Side-chain recognition at the surface of a Bacteroidaceae deaminase

This site on a deaminase from Bacteroidaceae posed a problem of mixed chemistry. Aromatic rings, which favor burial, lay among charged side chains and exposed backbone groups, which need water or polar partners. A helical minibinder of 72 residues had to accommodate both.

Target sequence: MARVQVFAVLSLDGCLSEKKGDACWALRPESYDIGKLFDVADYELTPVYPTSRLAENKSESLFLIEATHDTTDYINGLMRLQLIDEIILYTVPFIAGTGCHLFKANLPTSNWNLVEKKEYNGGILRTIYRKKNIQE

Starting binder: RRKRKFFNEVQRKMAEVAKGGSEDEIERFYDILDVVMDANENEDLSEEEYEEIIEKEKEKVKEILEEYKASN

Predicted structure:
């Protein structure tokens, strides 16, 4: 079955970076091991790829999608369909106050295991969560 | 691992068409993505066989984009 990773750069209060301006805290892909995420993934996933085809993919391919303002609805759809296997969070030490939240209201309750954590300079924390198997 | 560039490029071209493209054009893009993934994961393909498949799919992308432009 295809495996799906989401990675996101979030403020302390769960907001995605704005594209420009003072609320832009995007991380450089050459830093924070972000390039390694793309190197390991087989494919990048974007909202034009139908979730039905993703759900029916029987390969062992790894898909990676970045959480952005343009992908949040698609990613929340994947969450409601329980198609996300891992969530990679970069937490930046910033409170946005208002903004675009990655996790929308009315998501199904689900359990996740912390499988990795790593600190970076500047108070940035990466955490990797893997979806808990129902047999676990 | 085979290069993933073409898969990502097809998605970007598909996004350009999604605003006004027909269901037929969109479905043809989905089929192209499936063919490319199958080729990338087929360990039995030679590099020459792989490249031939990718070139055929590139031509299909060009055809779809030309049809889209002609209808708009």
């Amino acid at each position: 079955m295809a495996r799906v990773q989401v990675f996101a750069v979030l403020s302390l209060d769960g907001c995605l970076s704005e594209k420009k301006g003072d609320a832009c805290w995007a991380l450089r892909p050459e830093s924070y091991d972000i390039g390694k995420l793309f190197d390991v993934a087989d494919y990048e996933l974007t909202p034009v790829y139908p979730t039905s085809r993703l759900a029916e993919n029987k390969s062992e391919s790894l898909f990676l999608i970045e959480a952005t303002h343009d992908t949040t609805d698609y990613i929340n759809g994947l969450m409601r369909l329980q198609l996300i296997d891992e969530i990679i969070l970069y937490t930046v030490p910033f409170i946005a106050g208002t903004g675009c939240h990655l996790f929308k209201a009315n998501l199904p309750t689900s359990n996740w295991n912390l499988v990795e954590k790593k600190e970076y300079n500047g108070g940035i924390l990466r955490t990797i969560y893997r979806k808990k198997n129902i047999q676990e | 691992r085979r290069k993933r560039k073409f898969f990502n490029e097809v998605q970007r071209k598909m996004a350009e068409v999604a605003k006004g493209g027909s269901e037929d054009e969109i479905e043809r893009f989905y089929d192209i993505l499936d063919v490319v993934m199958d080729a990338n994961e087929n360990e039995d393909l030679s590099e020459e066989e792989y490249e031939e498949i990718i070139e055929k799919e590139k031509e299909k992308v060009k055809e779809i984009l030309e049809e889209y432009k002609a209808s708009n």

The binder's first helix ran along target residues F38 to Y49, while its second faced Y43, Y49, P50, R53 and the loop around S59. All structures and effects reported here were computed, not measured. Substitutions refer to the binder, and each variant was made from the working design, the best one up to that point.

1. Following A to R at position 18, Y to L at 30 and M to I at 37, the binder was predicted to bind more strongly. On the second helix, L30 kept the tyrosine's contacts with target P50 and R53, adding Y49 and a backbone hydrogen bond to R53. I37 retained only Y43 of the methionine's aromatic partners, and R18 grazed target V48. The improved fit at 30 was a plausible cause, and all three substitutions entered the working design.

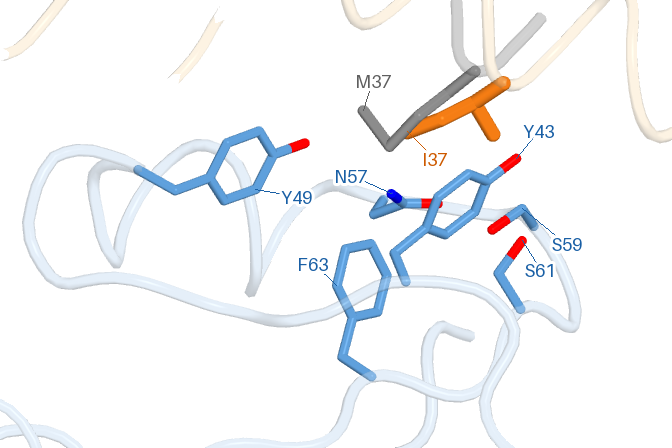
M to I at 37 near target Y43, Y49 and F63, with the old side chain gray, the new one orange and target residues blue. In every panel, a dashed line is a polar contact in that particular model; the text goes by what most predictions agree on, which may be fewer bonds.

2. For R to V at position 1, F to W at 7, L to E at 33 and E to D at 41, predicted binding stayed put. W7 preserved the contacts with target Y43, Y49 and F63 and hydrogen-bonded to the E44 backbone, but binder Q11 lost its own backbone bonds, perhaps offsetting this. E33 still lay against target Y49, D41 bonded to S59, and position 1 remained free. The working design was unchanged.

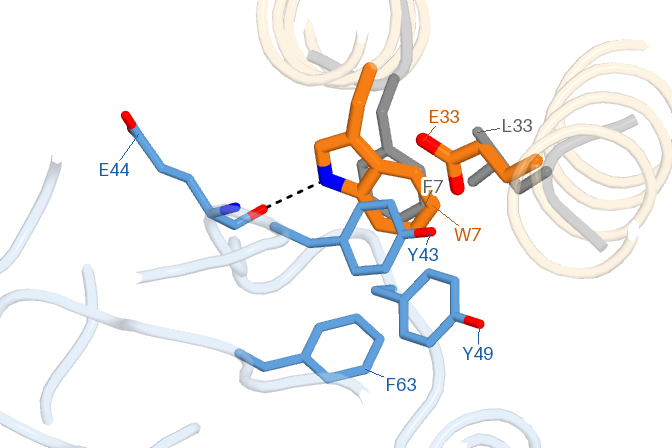
F to W at 7 and L to E at 33, with target Y43, E44, Y49 and F63.

3. With R to K at position 18, L to W at 30 and D to S at 34 in place, the binder fell far below the working design in predicted affinity. No reliable complex emerged. Serine could not reproduce the salt bridge from D34 to target R53, and tryptophan may have been too bulky beside P50.

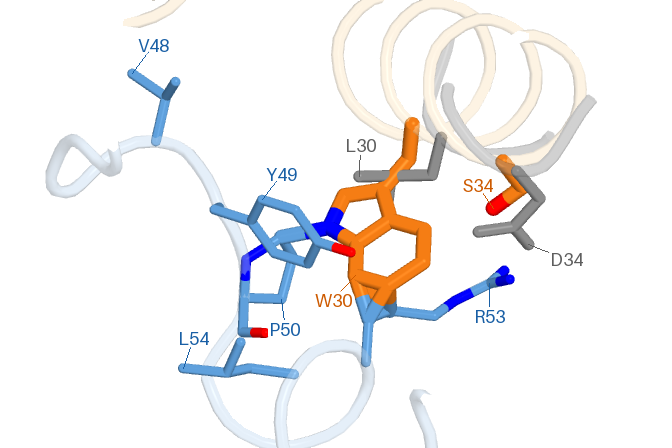
L to W at 30 and D to S at 34, with target Y49, P50 and R53.

4. After K to R at position 3, F to M at 7 and Q to L at 11, modelled binding was much weaker. Glutamine had hydrogen-bonded to the backbone of target E44 and T46 and to the T46 side chain, which leucine could not do. M7 lost target Y49, and R3 lost the salt bridge to D42. New salt bridges from binder R4 and R12 apparently did not compensate.

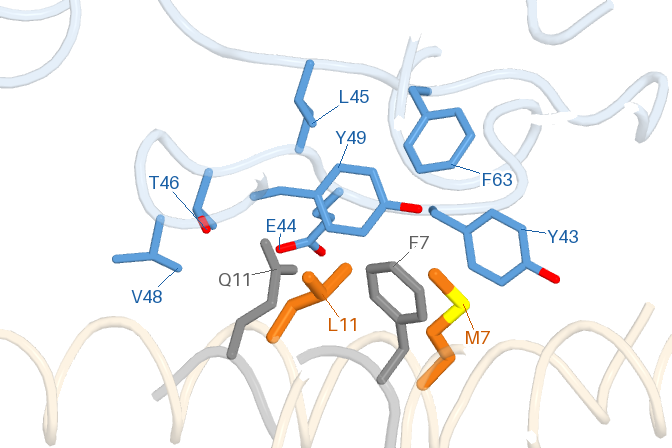
Q to L at 11 and F to M at 7, with target Y43, E44, T46, Y49 and F63.

5. On substituting F to L at position 29 and N to R at 40, predicted binding went down. R40 exchanged a hydrogen bond to target Y43 for a salt bridge and backbone bond with D42, while binder F7 lost target F63. Position 29 touched the target in neither form, though it could have affected the binder's own fold.

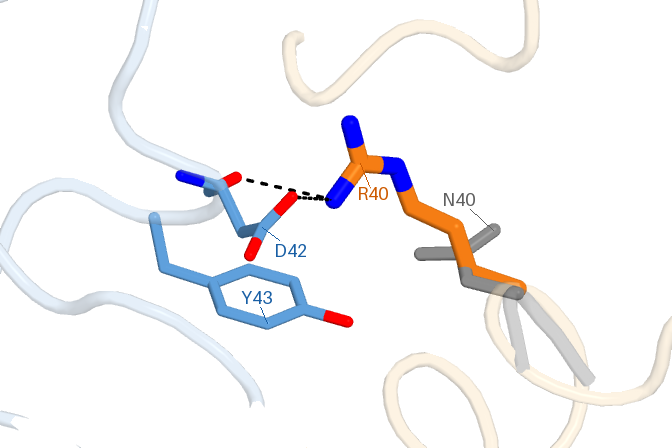
N to R at 40, with target D42 and Y43.

6. Carrying F to Y at position 7, A to E at 15 and E to R at 27, the binder underperformed the working design in the prediction. Y7 bonded to the backbone of target E44 but left Y49 and F63. E15 bonded to target T46, while binder Q11 lost its bond to that residue's backbone. R27 replaced a salt bridge to target R53 with a presumably unfavorable meeting of like charges.

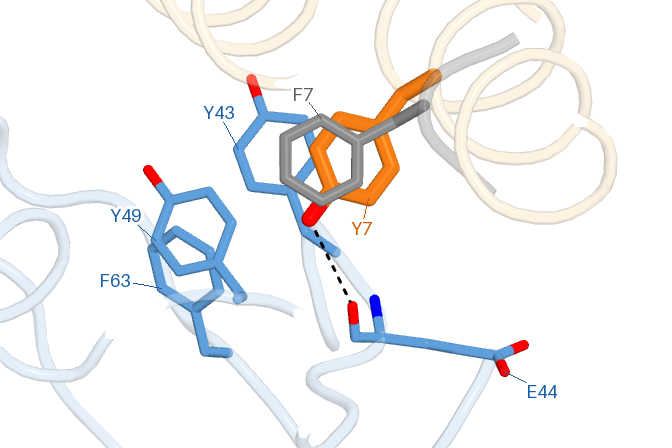
F to Y at 7, with target Y43, E44, Y49 and F63.

7. Following F to D at position 7, N to R at 8, Q to S at 11 and A to Y at 15, the binder was expected to bind far more weakly. Its placement was too uncertain to assign contacts. Aspartate probably suited the target's aromatic patch poorly, and serine was likely too short to reach the backbone groups that glutamine had held.

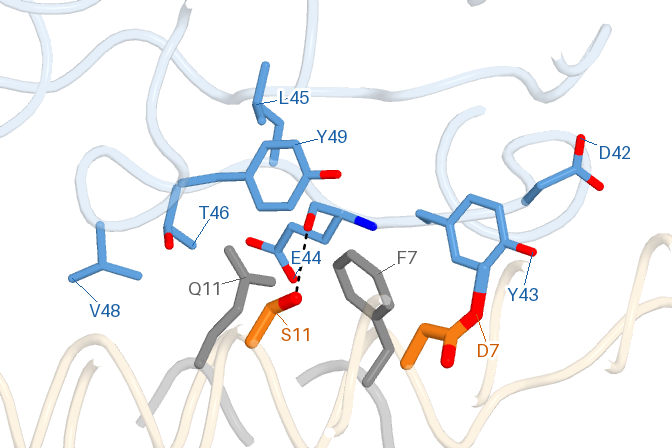
Q to S at 11 and F to D at 7, with target Y43, E44, T46 and Y49.

8. For F to Y at position 7 and I to V at 37, computed affinity dropped. Y7 kept target Y43 and F63 but again lost Y49, and binder Q11 slipped from target V48. V37 still met Y43, with a smaller side chain. The added hydroxyl may have shifted the ring at 7, although tyrosine was never tested alone.

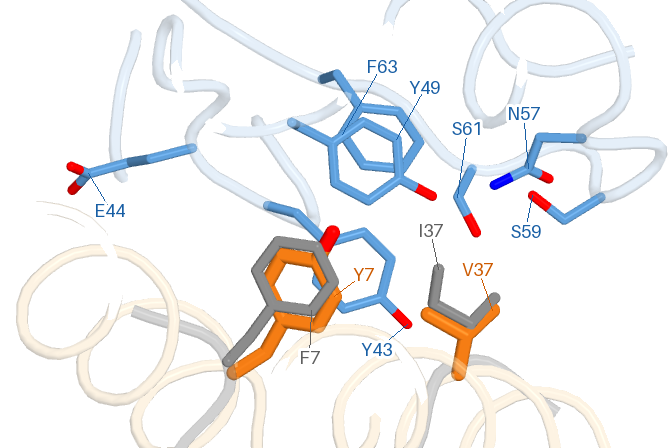
F to Y at 7 and I to V at 37, with target Y43, Y49 and F63.

9. With E to A at position 27, I to A at 37 and E to F at 41, predicted binding fell far short of the working design. The model found no dependable arrangement. The substitutions removed the side chains that had paired with target R53, covered Y43 and hydrogen-bonded to the E60–S61 loop, and their separate costs could not be resolved.

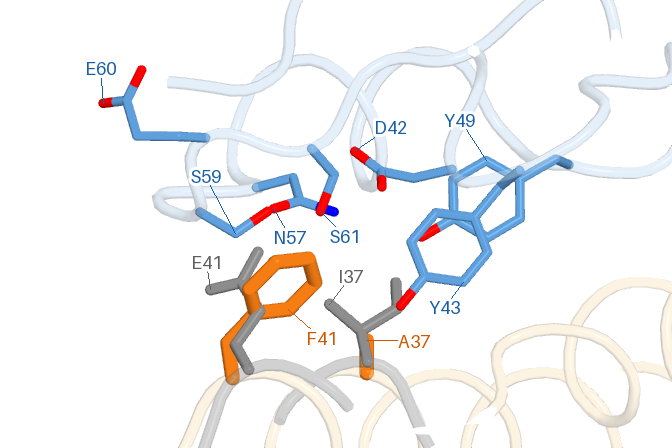
E to F at 41 and I to A at 37, with target Y43, S59, E60 and S61.

10. After R to L at position 4, A to F at 15, R to I at 18 and E to I at 27, modelled binding was weaker. L4 lay against target Y43 and E44 and bonded to D42 through its backbone, but lost arginine's bond to the F38 backbone. I27 gave up the salt bridge to target R53, and I18 made no contact. F15 settled against target V48, seemingly too little to repay the polar losses.

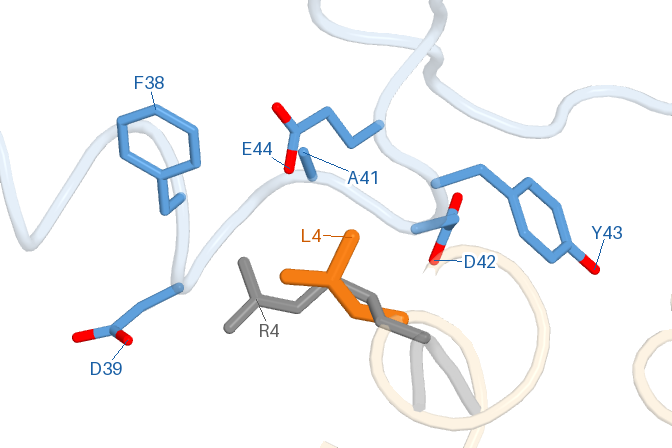
R to L at 4, with target F38, D42, Y43 and E44.

11. On substituting R to K at position 4, E to L at 25, E to K at 41 and E to Q at 59, predicted binding went up. K4 hydrogen-bonded to the backbone of target F38, D39 and A41, where arginine in the working design had reached only F38. An ammonium group suits such carbonyls at a helix end. K41 kept contact with target S59 without glutamate's hydrogen bonds, and binder positions 25 and 59 lay off the interface. Removing acidic groups near an acidic surface may also have helped. All four were carried forward.

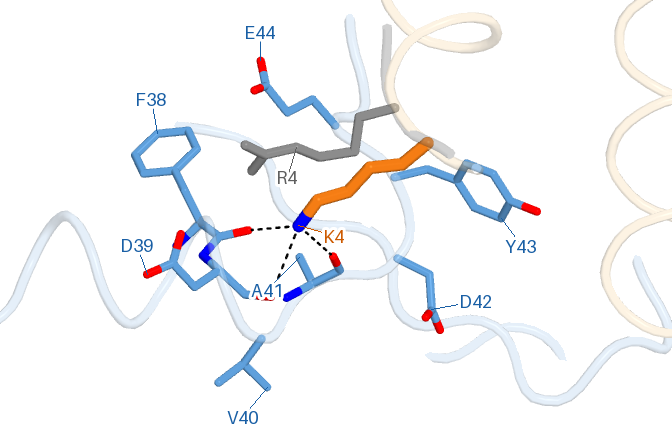
R to K at 4, with target F38, D39, A41 and D42.

12. With K to P at position 3 and R to K at 12 in place, the binder far outperformed the working design in predicted affinity. P3 rested against target Y43, whereas the lysine had by then no lasting contact, and position 12 had none before or after. Proline fits the first turn of a helix and offers a nonpolar ring to an aromatic face, making it the likelier contributor. Binder K4 lost its bond to target D39, and binder N40 its bond to Y43. Both substitutions joined the working design.

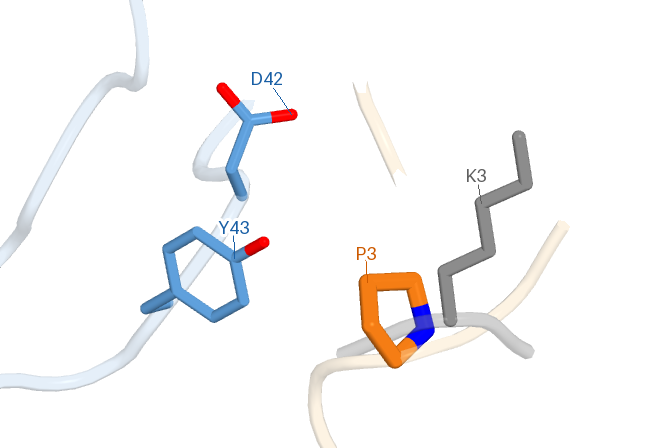
K to P at 3, with target D42 and Y43.

13. Following M to V at position 14 and N to R at 40, the binder was predicted to bind much more weakly. V14 still touched target V48, and R40 hydrogen-bonded to Y43 and the D42 backbone, which asparagine had only brushed. However, binder P3 lost Y43, and F7 lost Y49 and F63, although I37 picked up those two. As in variant 5, arginine may have disturbed the first helix's seating.

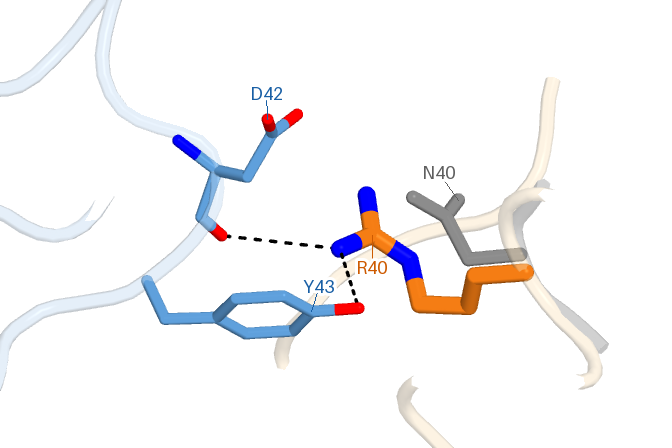
N to R at 40, with target D42 and Y43.

14. For K to M at position 4, F to E at 7 and N to F at 40, expected affinity fell steeply. No trustworthy binding geometry was obtained. Methionine could not donate lysine's hydrogen bonds, and glutamate brought charge to the target's aromatic patch, both plausible causes.

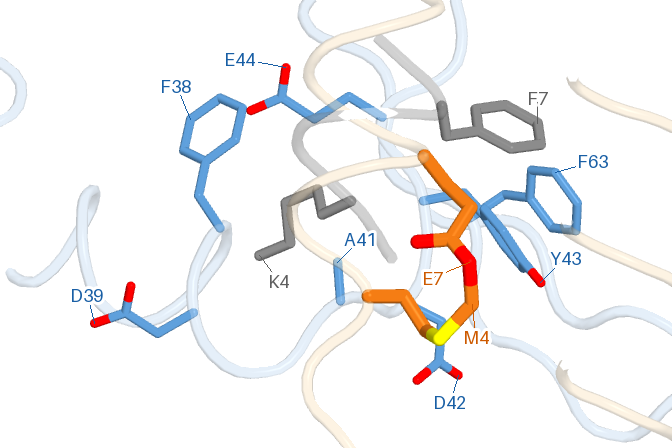
K to M at 4 and F to E at 7, with target F38, A41, Y43 and F63.

15. Carrying M to Y at position 14, A to L at 15, L to I at 30 and I to F at 37, the binder ranked far below the working design in predicted binding. Its position on the target was unresolved. Larger side chains facing target V48 and Y43 may have crowded the interface, or the branching of I30 may have spoiled the fit beside P50.

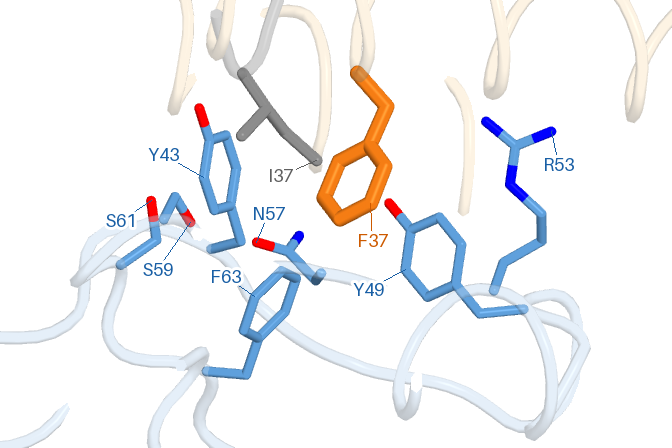
I to F at 37, with target Y43, Y49 and F63.

16. After L to F at position 33 and I to D at 37, computed binding was far weaker. F33 met target Y49, as leucine had. D37 stayed against target Y43 and hydrogen-bonded to it, S59 and S61. Stripping water from a carboxylate there probably cost more than those bonds returned, though the bulk of F33 could also have contributed.

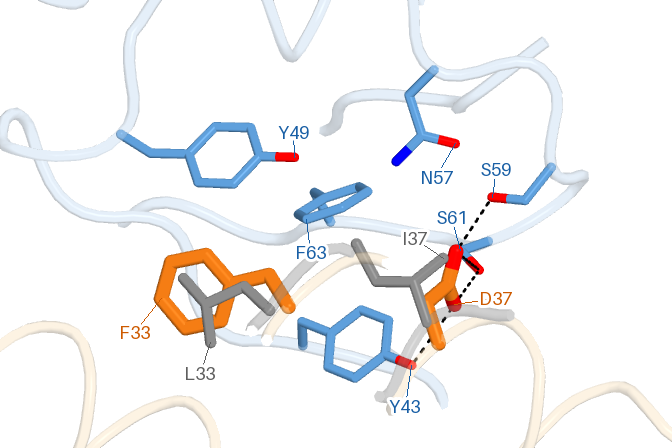
I to D at 37 and L to F at 33, with target Y43, Y49, S59 and S61.

17. On substituting P to S at position 3, R to K at 18, N to K at 40 and K to D at 41, predicted binding declined. S3 lost proline's contact with target Y43, and K18 no longer grazed V48. K40 formed a salt bridge with target D42, while D41 only skimmed the S59 loop. The result was consistent with a useful role for proline, without isolating it.

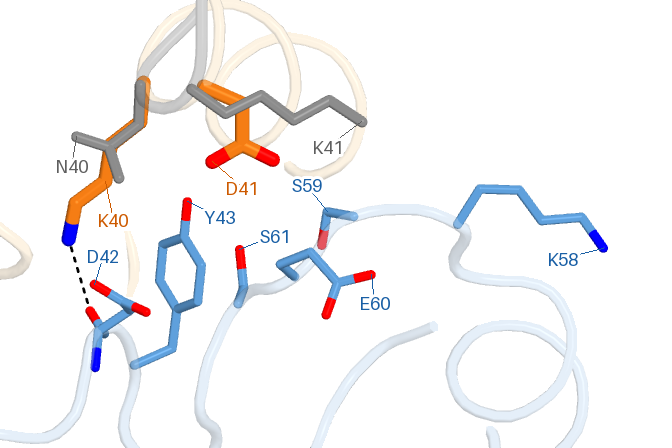
K to D at 41 and N to K at 40, with target D42, Y43, S59 and S61.

The best design was variant 12, which also carried the substitutions of variants 1 and 11. It had a confidently modelled interface and was predicted to bind far more strongly than the starting binder.

Final binder: RRPKKFFNEVQKKMAEVRKGGSEDLIERFLDILDVVIDANKNEDLSEEEYEEIIEKEKQKVKEILEEYKASN

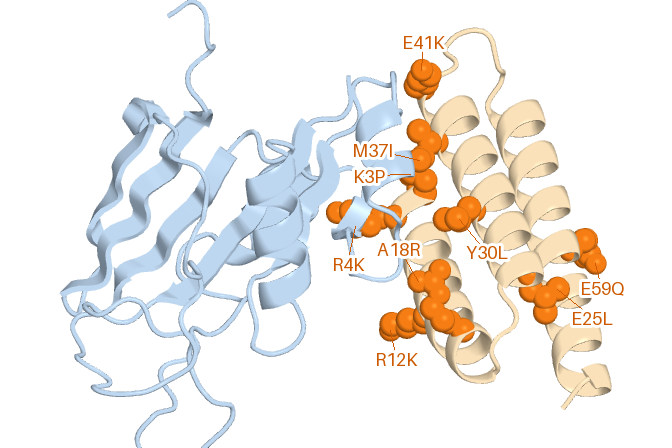
The final complex, with the target pale blue, the binder pale orange and side chains that differ from the start as orange spheres.

The predictions favored a close nonpolar fit around target Y43, Y49 and F63, supplied by proline at binder position 3, phenylalanine at 7, leucine at 30 and 33 and isoleucine at 37, with M14 against target V48. Tryptophan at 7 and glutamate at 33 appeared tolerable. Around this core, the preferred partners were lysine at 4 for the target's backbone carbonyls, glutamine at 11 for the backbone of E44 and T46, and acidic residues at 27, 31 and 34 for target R53.

Because substitutions always came in groups, the cautions are inferences. The predictions disfavored acids at binder positions 7 and 37, tyrosine at 7, large side chains at 40, and loss of the polar groups at 4, 11, 27 and 34. New hydrogen bonds and salt bridges seldom appeared to repay a disturbed fit against the target's aromatic rings.